Side-chain recognition between a nanobody and a PTS subunit IIA

The target was the PTS lactose/cellobiose transporter subunit IIA from Eubacteriales.

Target sequence: MEKQNSLETELETFEDNVMALITNGGSAKSEYVKAIQYSREGKFEKANEIYENATKMYDQAHSVHFSMIGMENMVPRNQMESLLLIHAEDQLNSAETFKILYEEFKELYKMIRN

Starting nanobody, numbered sequentially along the chain: QVQLQESGGGLVQPGGSLRLSCAASGSISSFNIMGWYRQVPGKERELVATILPDGETFFADSARGRFTISRGNAKNTVYLQMNNLKPEDTAVYYCWSFTADGGITNTWGQGTQVTVSS

Predicted structure:
Amino acid sequence: MEKQNSLETELETFEDNVMALITNGGSAKSEYVKAIQYSREGKFEKANEIYENATKMYDQAHSVHFSMIGMENMVPRNQMESLLLIHAEDQLNSAETFKILYEEFKELYKMIRN
Amino acid sequence: QVQLQESGGGLVQPGGSLRLSCAASGSISSFNIMGWYRQVPGKERELVATILPDGETFFADSARGRFTISRGNAKNTVYLQMNNLKPEDTAVYYCWSFTADGGITNTWGQGTQVTVSS
Repeated sequence: MEKQNSLETELETFEDNVMALITNGGSAKSEYVKAIQYSREGKFEKANEIYENATKMYDQAHSVHFSMIGMENMVPRNQMESLLLIHAEDQLNSAETFKILYEEFKELYKMIRN
Repeated sequence: QVQLQESGGGLVQPGGSLRLSCAASGSISSFNIMGWYRQVPGKERELVATILPDGETFFADSARGRFTISRGNAKNTVYLQMNNLKPEDTAVYYCWSFTADGGITNTWGQGTQVTVSS
């Protein structure tokens, strides 16, 4: 009786997807902050490189999150899973916030150096 | 490639304690999640404890209050302190790491046996 078996379904577990959200979202947030700091120093080309890489991680986290909403087995089953999902949502929202702040700070720092 | 080396498993009496260690080596992102799963034969692996890059920790209900998880100074080592062990804690414990470095990477240790028996 079993489950399956289908052996590779374990790669789609709630835990794996939530952990992908946390790591990609957290990494993106950290990189956006660095990009802001490089812009403050006038190093706009480096800041843009960091921003582009951070955006790849943010987009990956957002894509994972969106796909989880569409999957029936991606619902938290206990308190720990609920808290992890809440934490993951916080990381994603924070990353989006700093992405927007980078875009605004970059323009401000460019104006100041004129 | 990340590699995980576990240690600290063994045989212990009910009520006893064990400390598991896991050292990660190789290409390690500063944003990694580490933790411990366990598996009882015939059952699926279950997440027991995890520690996030920001230091926050999460525990399964069965472990909360009895287990603690911590990182070493370099964040490449994780420890699971297991206190007040019960026979139902008997399992193979796997160190686990998840990182976004170069994509999504999920790495498992080879496992260490913990046996709680009188």

All structures and effects on binding described here were computed, not measured.

The first step put asparagine in place of the nanobody's Phe31, in CDR1, and serine in place of Glu56, in CDR2, and it produced a better predicted binder. The starting design could not be placed reliably on the target, whereas this one could. Asn31 lay against the target's Ser27 and hydrogen-bonded to it, which a phenyl ring cannot do, while Ser56 just grazed the target's His87. Neither substitution could be credited alone, and both entered the baseline.

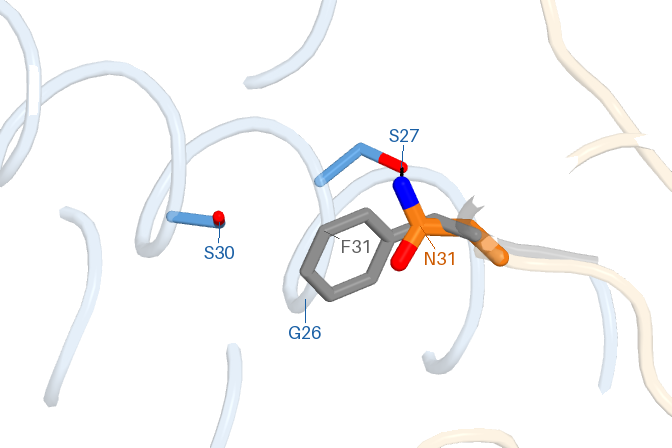
Asparagine in place of Phe31 near the target's Gly26, Ser27 and Ser30, with the old side chain gray, the new one orange and target residues blue. Throughout, dashed lines are the polar contacts of just the one model drawn; the text follows the consensus of the predictions, so the two can differ.

Aspartate in place of Phe98, in CDR3, made the modelled interaction much weaker. The ring had rested on Asp16, Met19, Ala20 and Thr23 of a target helix, and the variant had no dependable binding position. Aspartate probably left this largely nonpolar patch uncovered while bringing a like charge close to Asp16.

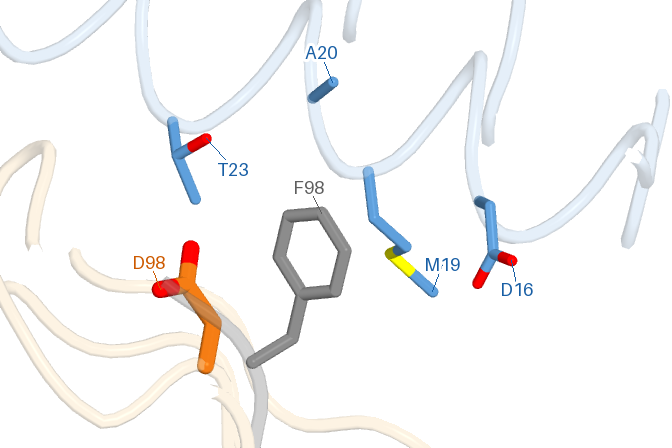
Aspartate in place of Phe98, overlaid on the baseline pose, with the target's Asp16, Met19, Ala20 and Thr23.

With methionine in place of Ile33 (CDR1) and phenylalanine in place of Thr50 (CDR2), computed binding went down sharply. Ile33 had fitted against the target's Met19, Ile22 and Thr23, and Thr50 had also touched Met19. The variant's placement was uncertain. Both new side chains were hydrophobic but longer, so either may have crowded the space around Met19.

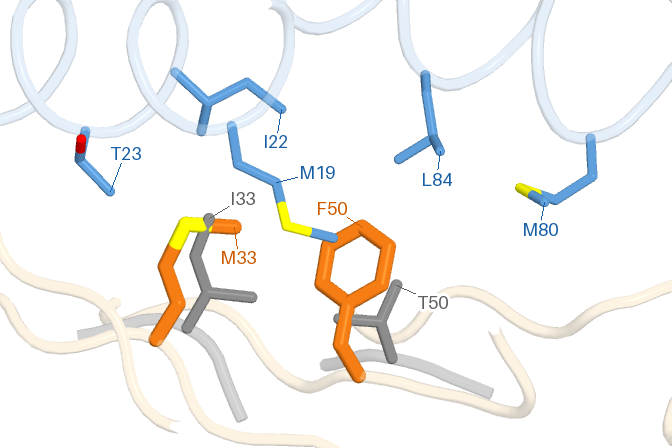
Methionine in place of Ile33 and phenylalanine in place of Thr50, with the target's Met19, Ile22, Thr23, Met80 and Leu84.

Tyrosine in place of Ile33, together with tryptophan in place of Phe98, gave a far poorer predicted binder. The original residues had shared the target's Met19 and Thr23, and no clear arrangement survived their replacement. Two larger side chains on the same stretch of helix may have held the surfaces apart.

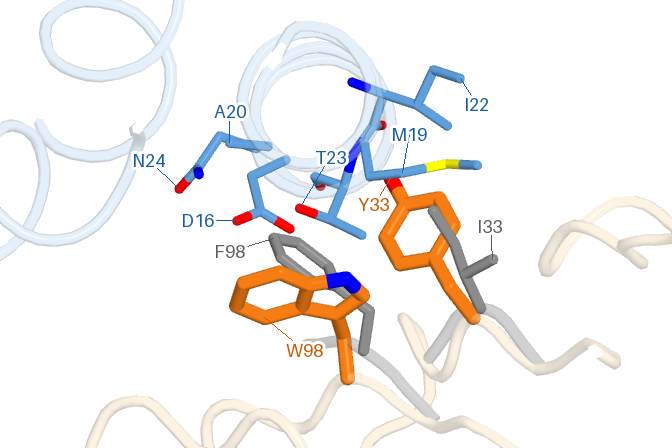
Tyrosine in place of Ile33 and tryptophan in place of Phe98, overlaid on the baseline pose, with the target's Asp16, Met19, Ile22 and Thr23.

The next step, glutamine in place of Leu52 (CDR2) and threonine in place of Ile104 (CDR3), was predicted to diminish binding greatly. Leu52 had lain against the target's Ile22 and His87, and Ile104 against its Leu7, Glu10 and Leu11. Both substitutions made a nonpolar contact more polar, and either could explain why the complex was no longer well defined.

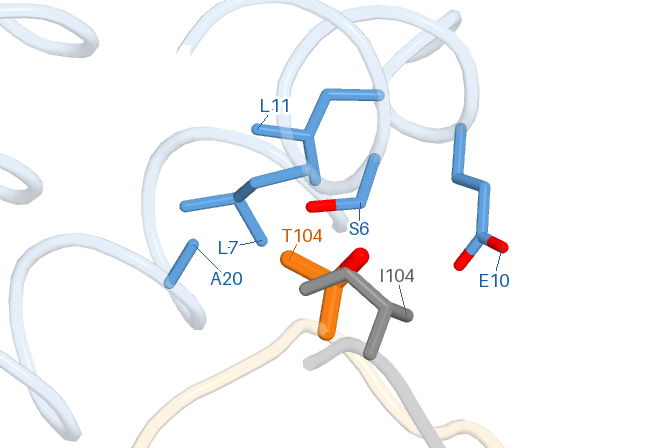
Threonine in place of Ile104, overlaid on the baseline pose, with the target's Leu7, Glu10 and Leu11.

Phenylalanine in place of Ile33 and leucine in place of Phe59, in CDR2, left the modelled interaction far weaker. Phe59 had only brushed the target's Met80, so suspicion for the unsettled complex fell more on the loss of Ile33 from the target's Met19, Ile22 and Thr23. A compact branched side chain seemed to suit that site, although position 33 was never changed alone.

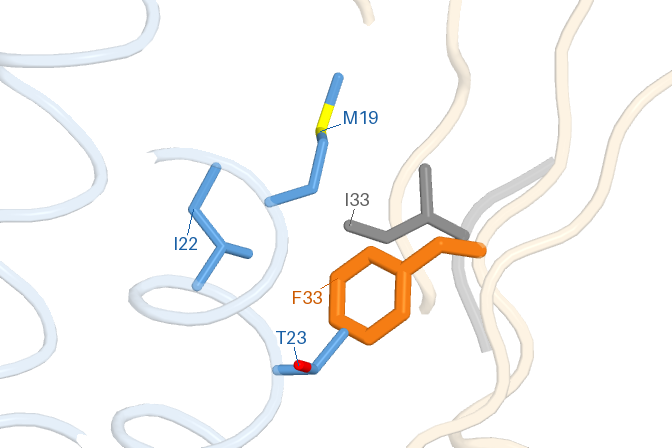
Phenylalanine in place of Ile33, overlaid on the baseline pose, with the target's Met19, Ile22 and Thr23.

Computed binding went down with tyrosine in place of Ser56. Serine had made only glancing contact with the target's His87, yet the variant could not be positioned with confidence. So light a contact explained little, though the ring may have been too bulky for the site.

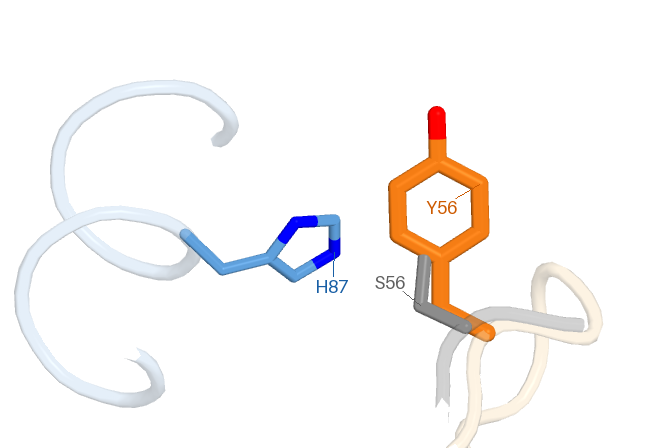
Tyrosine in place of Ser56, with the target's His87.

Tryptophan in place of Phe58, in CDR2, yielded a much poorer predicted binder. Phenylalanine had covered Met80, Leu83, Leu84 and His87, a mostly hydrophobic face of another target helix. With tryptophan no reliable complex emerged, suggesting that the larger double ring did not fit there.

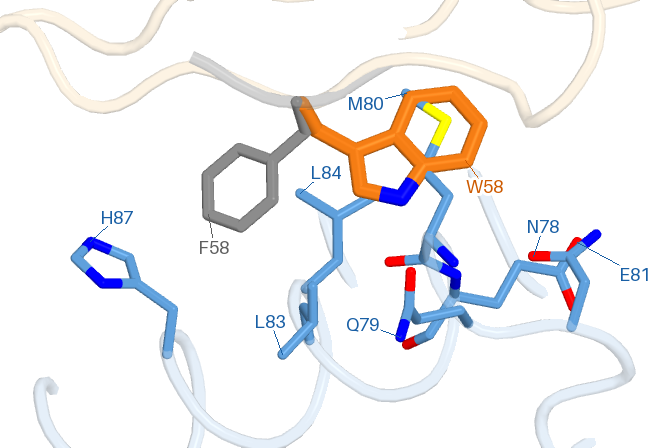
Tryptophan in place of Phe58, overlaid on the baseline pose, with the target's Met80, Leu83, Leu84 and His87.

Glycine in place of Ser56, combined with tyrosine in place of Phe58, was predicted to diminish binding severely. The nanobody's position over the target's Met80, Leu83, Leu84 and His87 became uncertain. The added hydroxyl may have been costly to bury, or glycine may have loosened the loop; the two effects could not be separated.

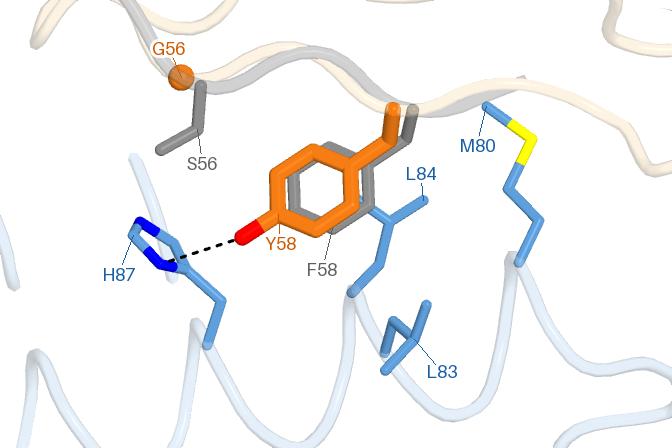
Glycine in place of Ser56 and tyrosine in place of Phe58, with the target's Met80, Leu83, Leu84 and His87.

When valine was put in place of Leu52 and leucine in place of Phe58, the modelled interaction became much weaker. Both original residues had reached the target's His87, and the variant found no convincing seat. The replacements were nonpolar but smaller, so they probably left gaps against the target.

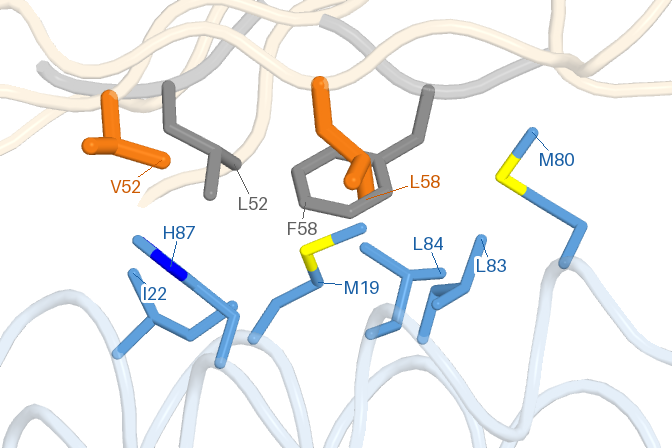
Valine in place of Leu52 and leucine in place of Phe58, with the target's Ile22, Met80, Leu83, Leu84 and His87.

Serine in place of Ala100, in CDR3, sent computed binding steeply down. Alanine had made only light contact with the target's Leu7, Thr23 and Asn24, yet one added hydroxyl left the complex ill defined. These contacts did not account for so large an effect, though a polar group may have been hard to accommodate there.

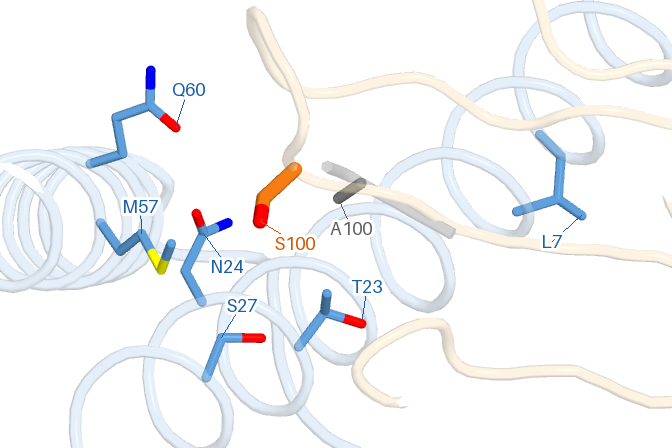
Serine in place of Ala100, with the target's Leu7, Thr23 and Asn24.

Valine in place of Asp101, also in CDR3, made a far better predicted binder. Aspartate had no consistent partner, whereas valine nestled against the target's Thr23, Asn24 and Met57. The backbone of the nanobody's Ala100 also gained hydrogen bonds to Thr23 and Asn24. A nonpolar side chain, easier to strip of water than a carboxylate, apparently let the loop settle onto the helix. Val101 joined the baseline.

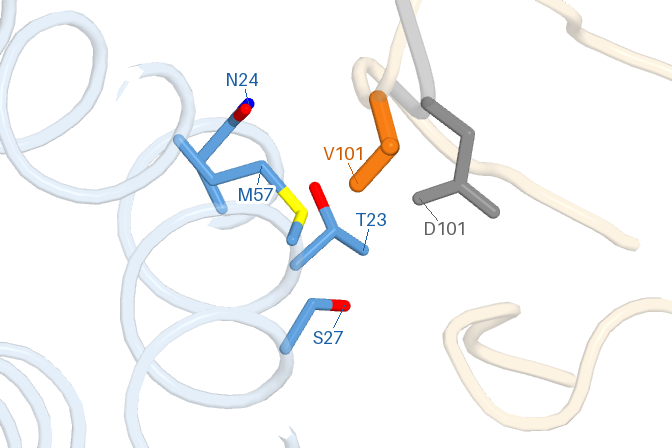
Valine in place of Asp101, with the target's Thr23, Asn24, Ser27 and Met57.

Lysine in place of Asn106, further along CDR3, was predicted to boost binding. Asparagine had made no lasting contact, but the longer, positively charged lysine formed a salt bridge with the target's Asp16. The backbone of the nanobody's Val101 also gained a hydrogen bond to the target's Asn24. Charge pairing was the likely source of the gain, and Lys106 was carried forward.

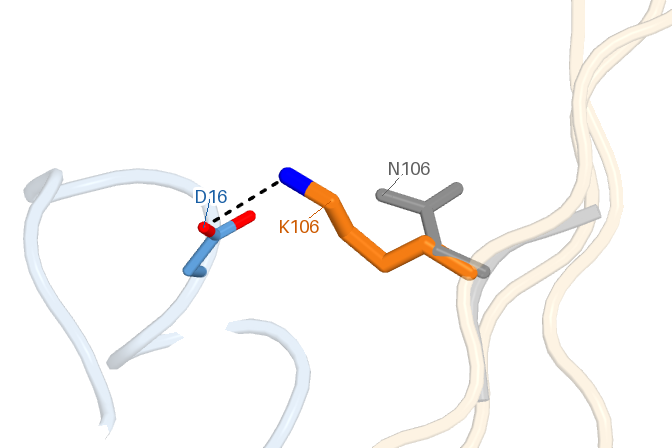
Lysine in place of Asn106, with the target's Asp16.

Aspartate in place of Val101, a return to the original residue, made the modelled interaction weaker. Contact with the target's Thr23, Asn24 and Met57 disappeared at this position, along with the backbone hydrogen bond to Asn24. The neighboring Ala100 lost its contact with the target's Leu7 and its backbone bond to Thr23, supporting the idea that valine seated this whole part of the loop.

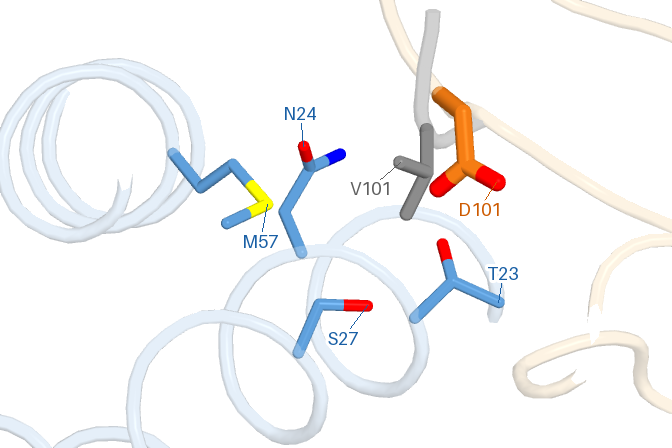
Aspartate in place of Val101, with the target's Thr23, Asn24, Ser27 and Met57.

With proline in place of Phe58, computed binding fell a long way. Proline still touched the target's Met80 and Leu84 but no longer reached Leu83 or His87, and the nanobody's Asp54 lost a hydrogen bond to the target's Gln91. The small ring covered only part of the patch, and its constraint on the backbone may have disturbed CDR2.

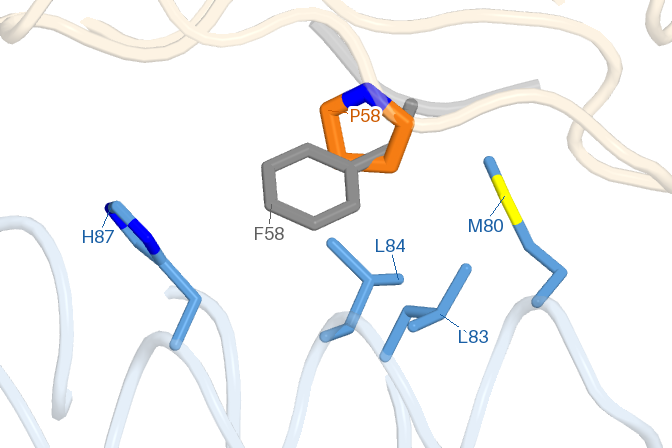
Proline in place of Phe58, with the target's Met80, Leu83, Leu84 and His87.

Phenylalanine in place of Leu52, with lysine in place of Trp96 in CDR3, gave a poorer predicted binder. Phe52 kept leucine's contacts with the target's Ile22, Leu84 and His87 and added Met19, while Lys96 traded tryptophan's contact with Met19 for a salt bridge to the target's Glu15. The nanobody's Tyr37 also came to lie against Glu15, and its Ser56 hydrogen-bonded to His87. However, its Asp54 lost hydrogen bonds to the target's His87 and Gln91, and its Phe58 slipped off the target's Met80. The new contacts apparently did not repay those losses, though neither substitution could be blamed alone.

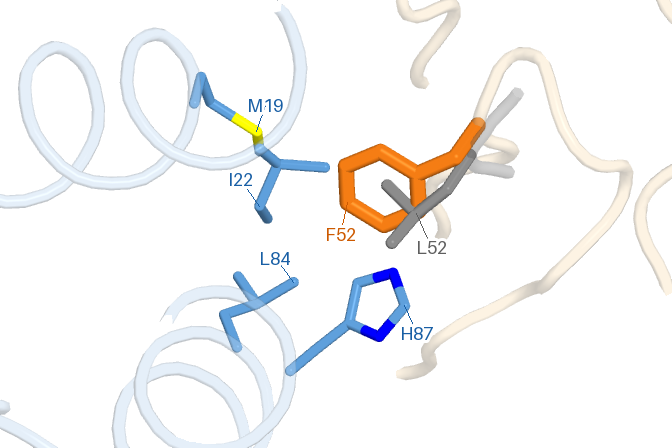
Phenylalanine in place of Leu52, with the target's Met19, Ile22, Leu84 and His87.

The best design overall carried Asn31, Ser56, Val101 and Lys106. It was a far better predicted binder than the start, and its interface was modelled with confidence.

Final nanobody: QVQLQESGGGLVQPGGSLRLSCAASGSISSNNIMGWYRQVPGKERELVATILPDGSTFFADSARGRFTISRGNAKNTVYLQMNNLKPEDTAVYYCWSFTAVGGITKTWGQGTQVTVSS

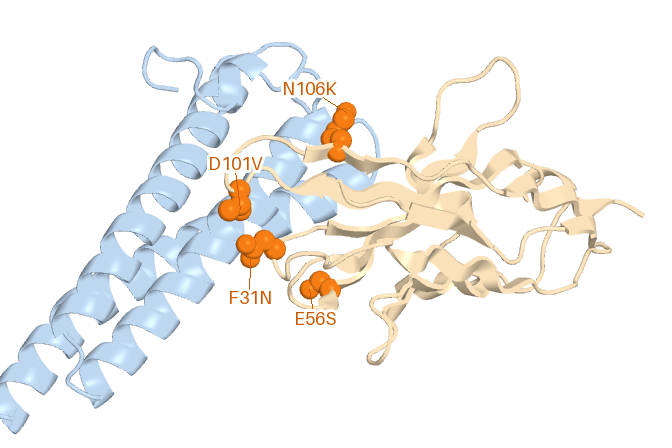
The whole final complex, with the target pale blue, the nanobody pale orange and the side chains that differ from the start as orange spheres.

For this target, the predictions favored closely fitted nonpolar side chains over two helical patches. Around the target's Met19 to Asn24, the nanobody supplied compact Ile33, aromatic Trp96 and Phe98, and small Ala100 and Val101, with Ile104 covering the target's nearby Leu7 and Leu11. From the target's Met80 to His87, Phe58 was preferred to every replacement tried, flanked by the nanobody's Leu47 and Leu52. Polar partners completed the modelled interface: the nanobody's Asn31 paired with Ser27, Tyr37 with Glu15, Asp54 with His87 and Gln91, Arg64 with Gln79, and positively charged Lys106 with Asp16.

The predictions argued against aspartate at nanobody positions 98 and 101, a hydroxyl at 100, a bulky ring at 56, and larger or smaller rings at 58. Paired substitutions also cautioned, less firmly, against enlarging Ile33 or making Leu52 and Ile104 polar. The clearest predicted gains from single substitutions came where a residue without a steady partner was given one that suited the neighboring target surface.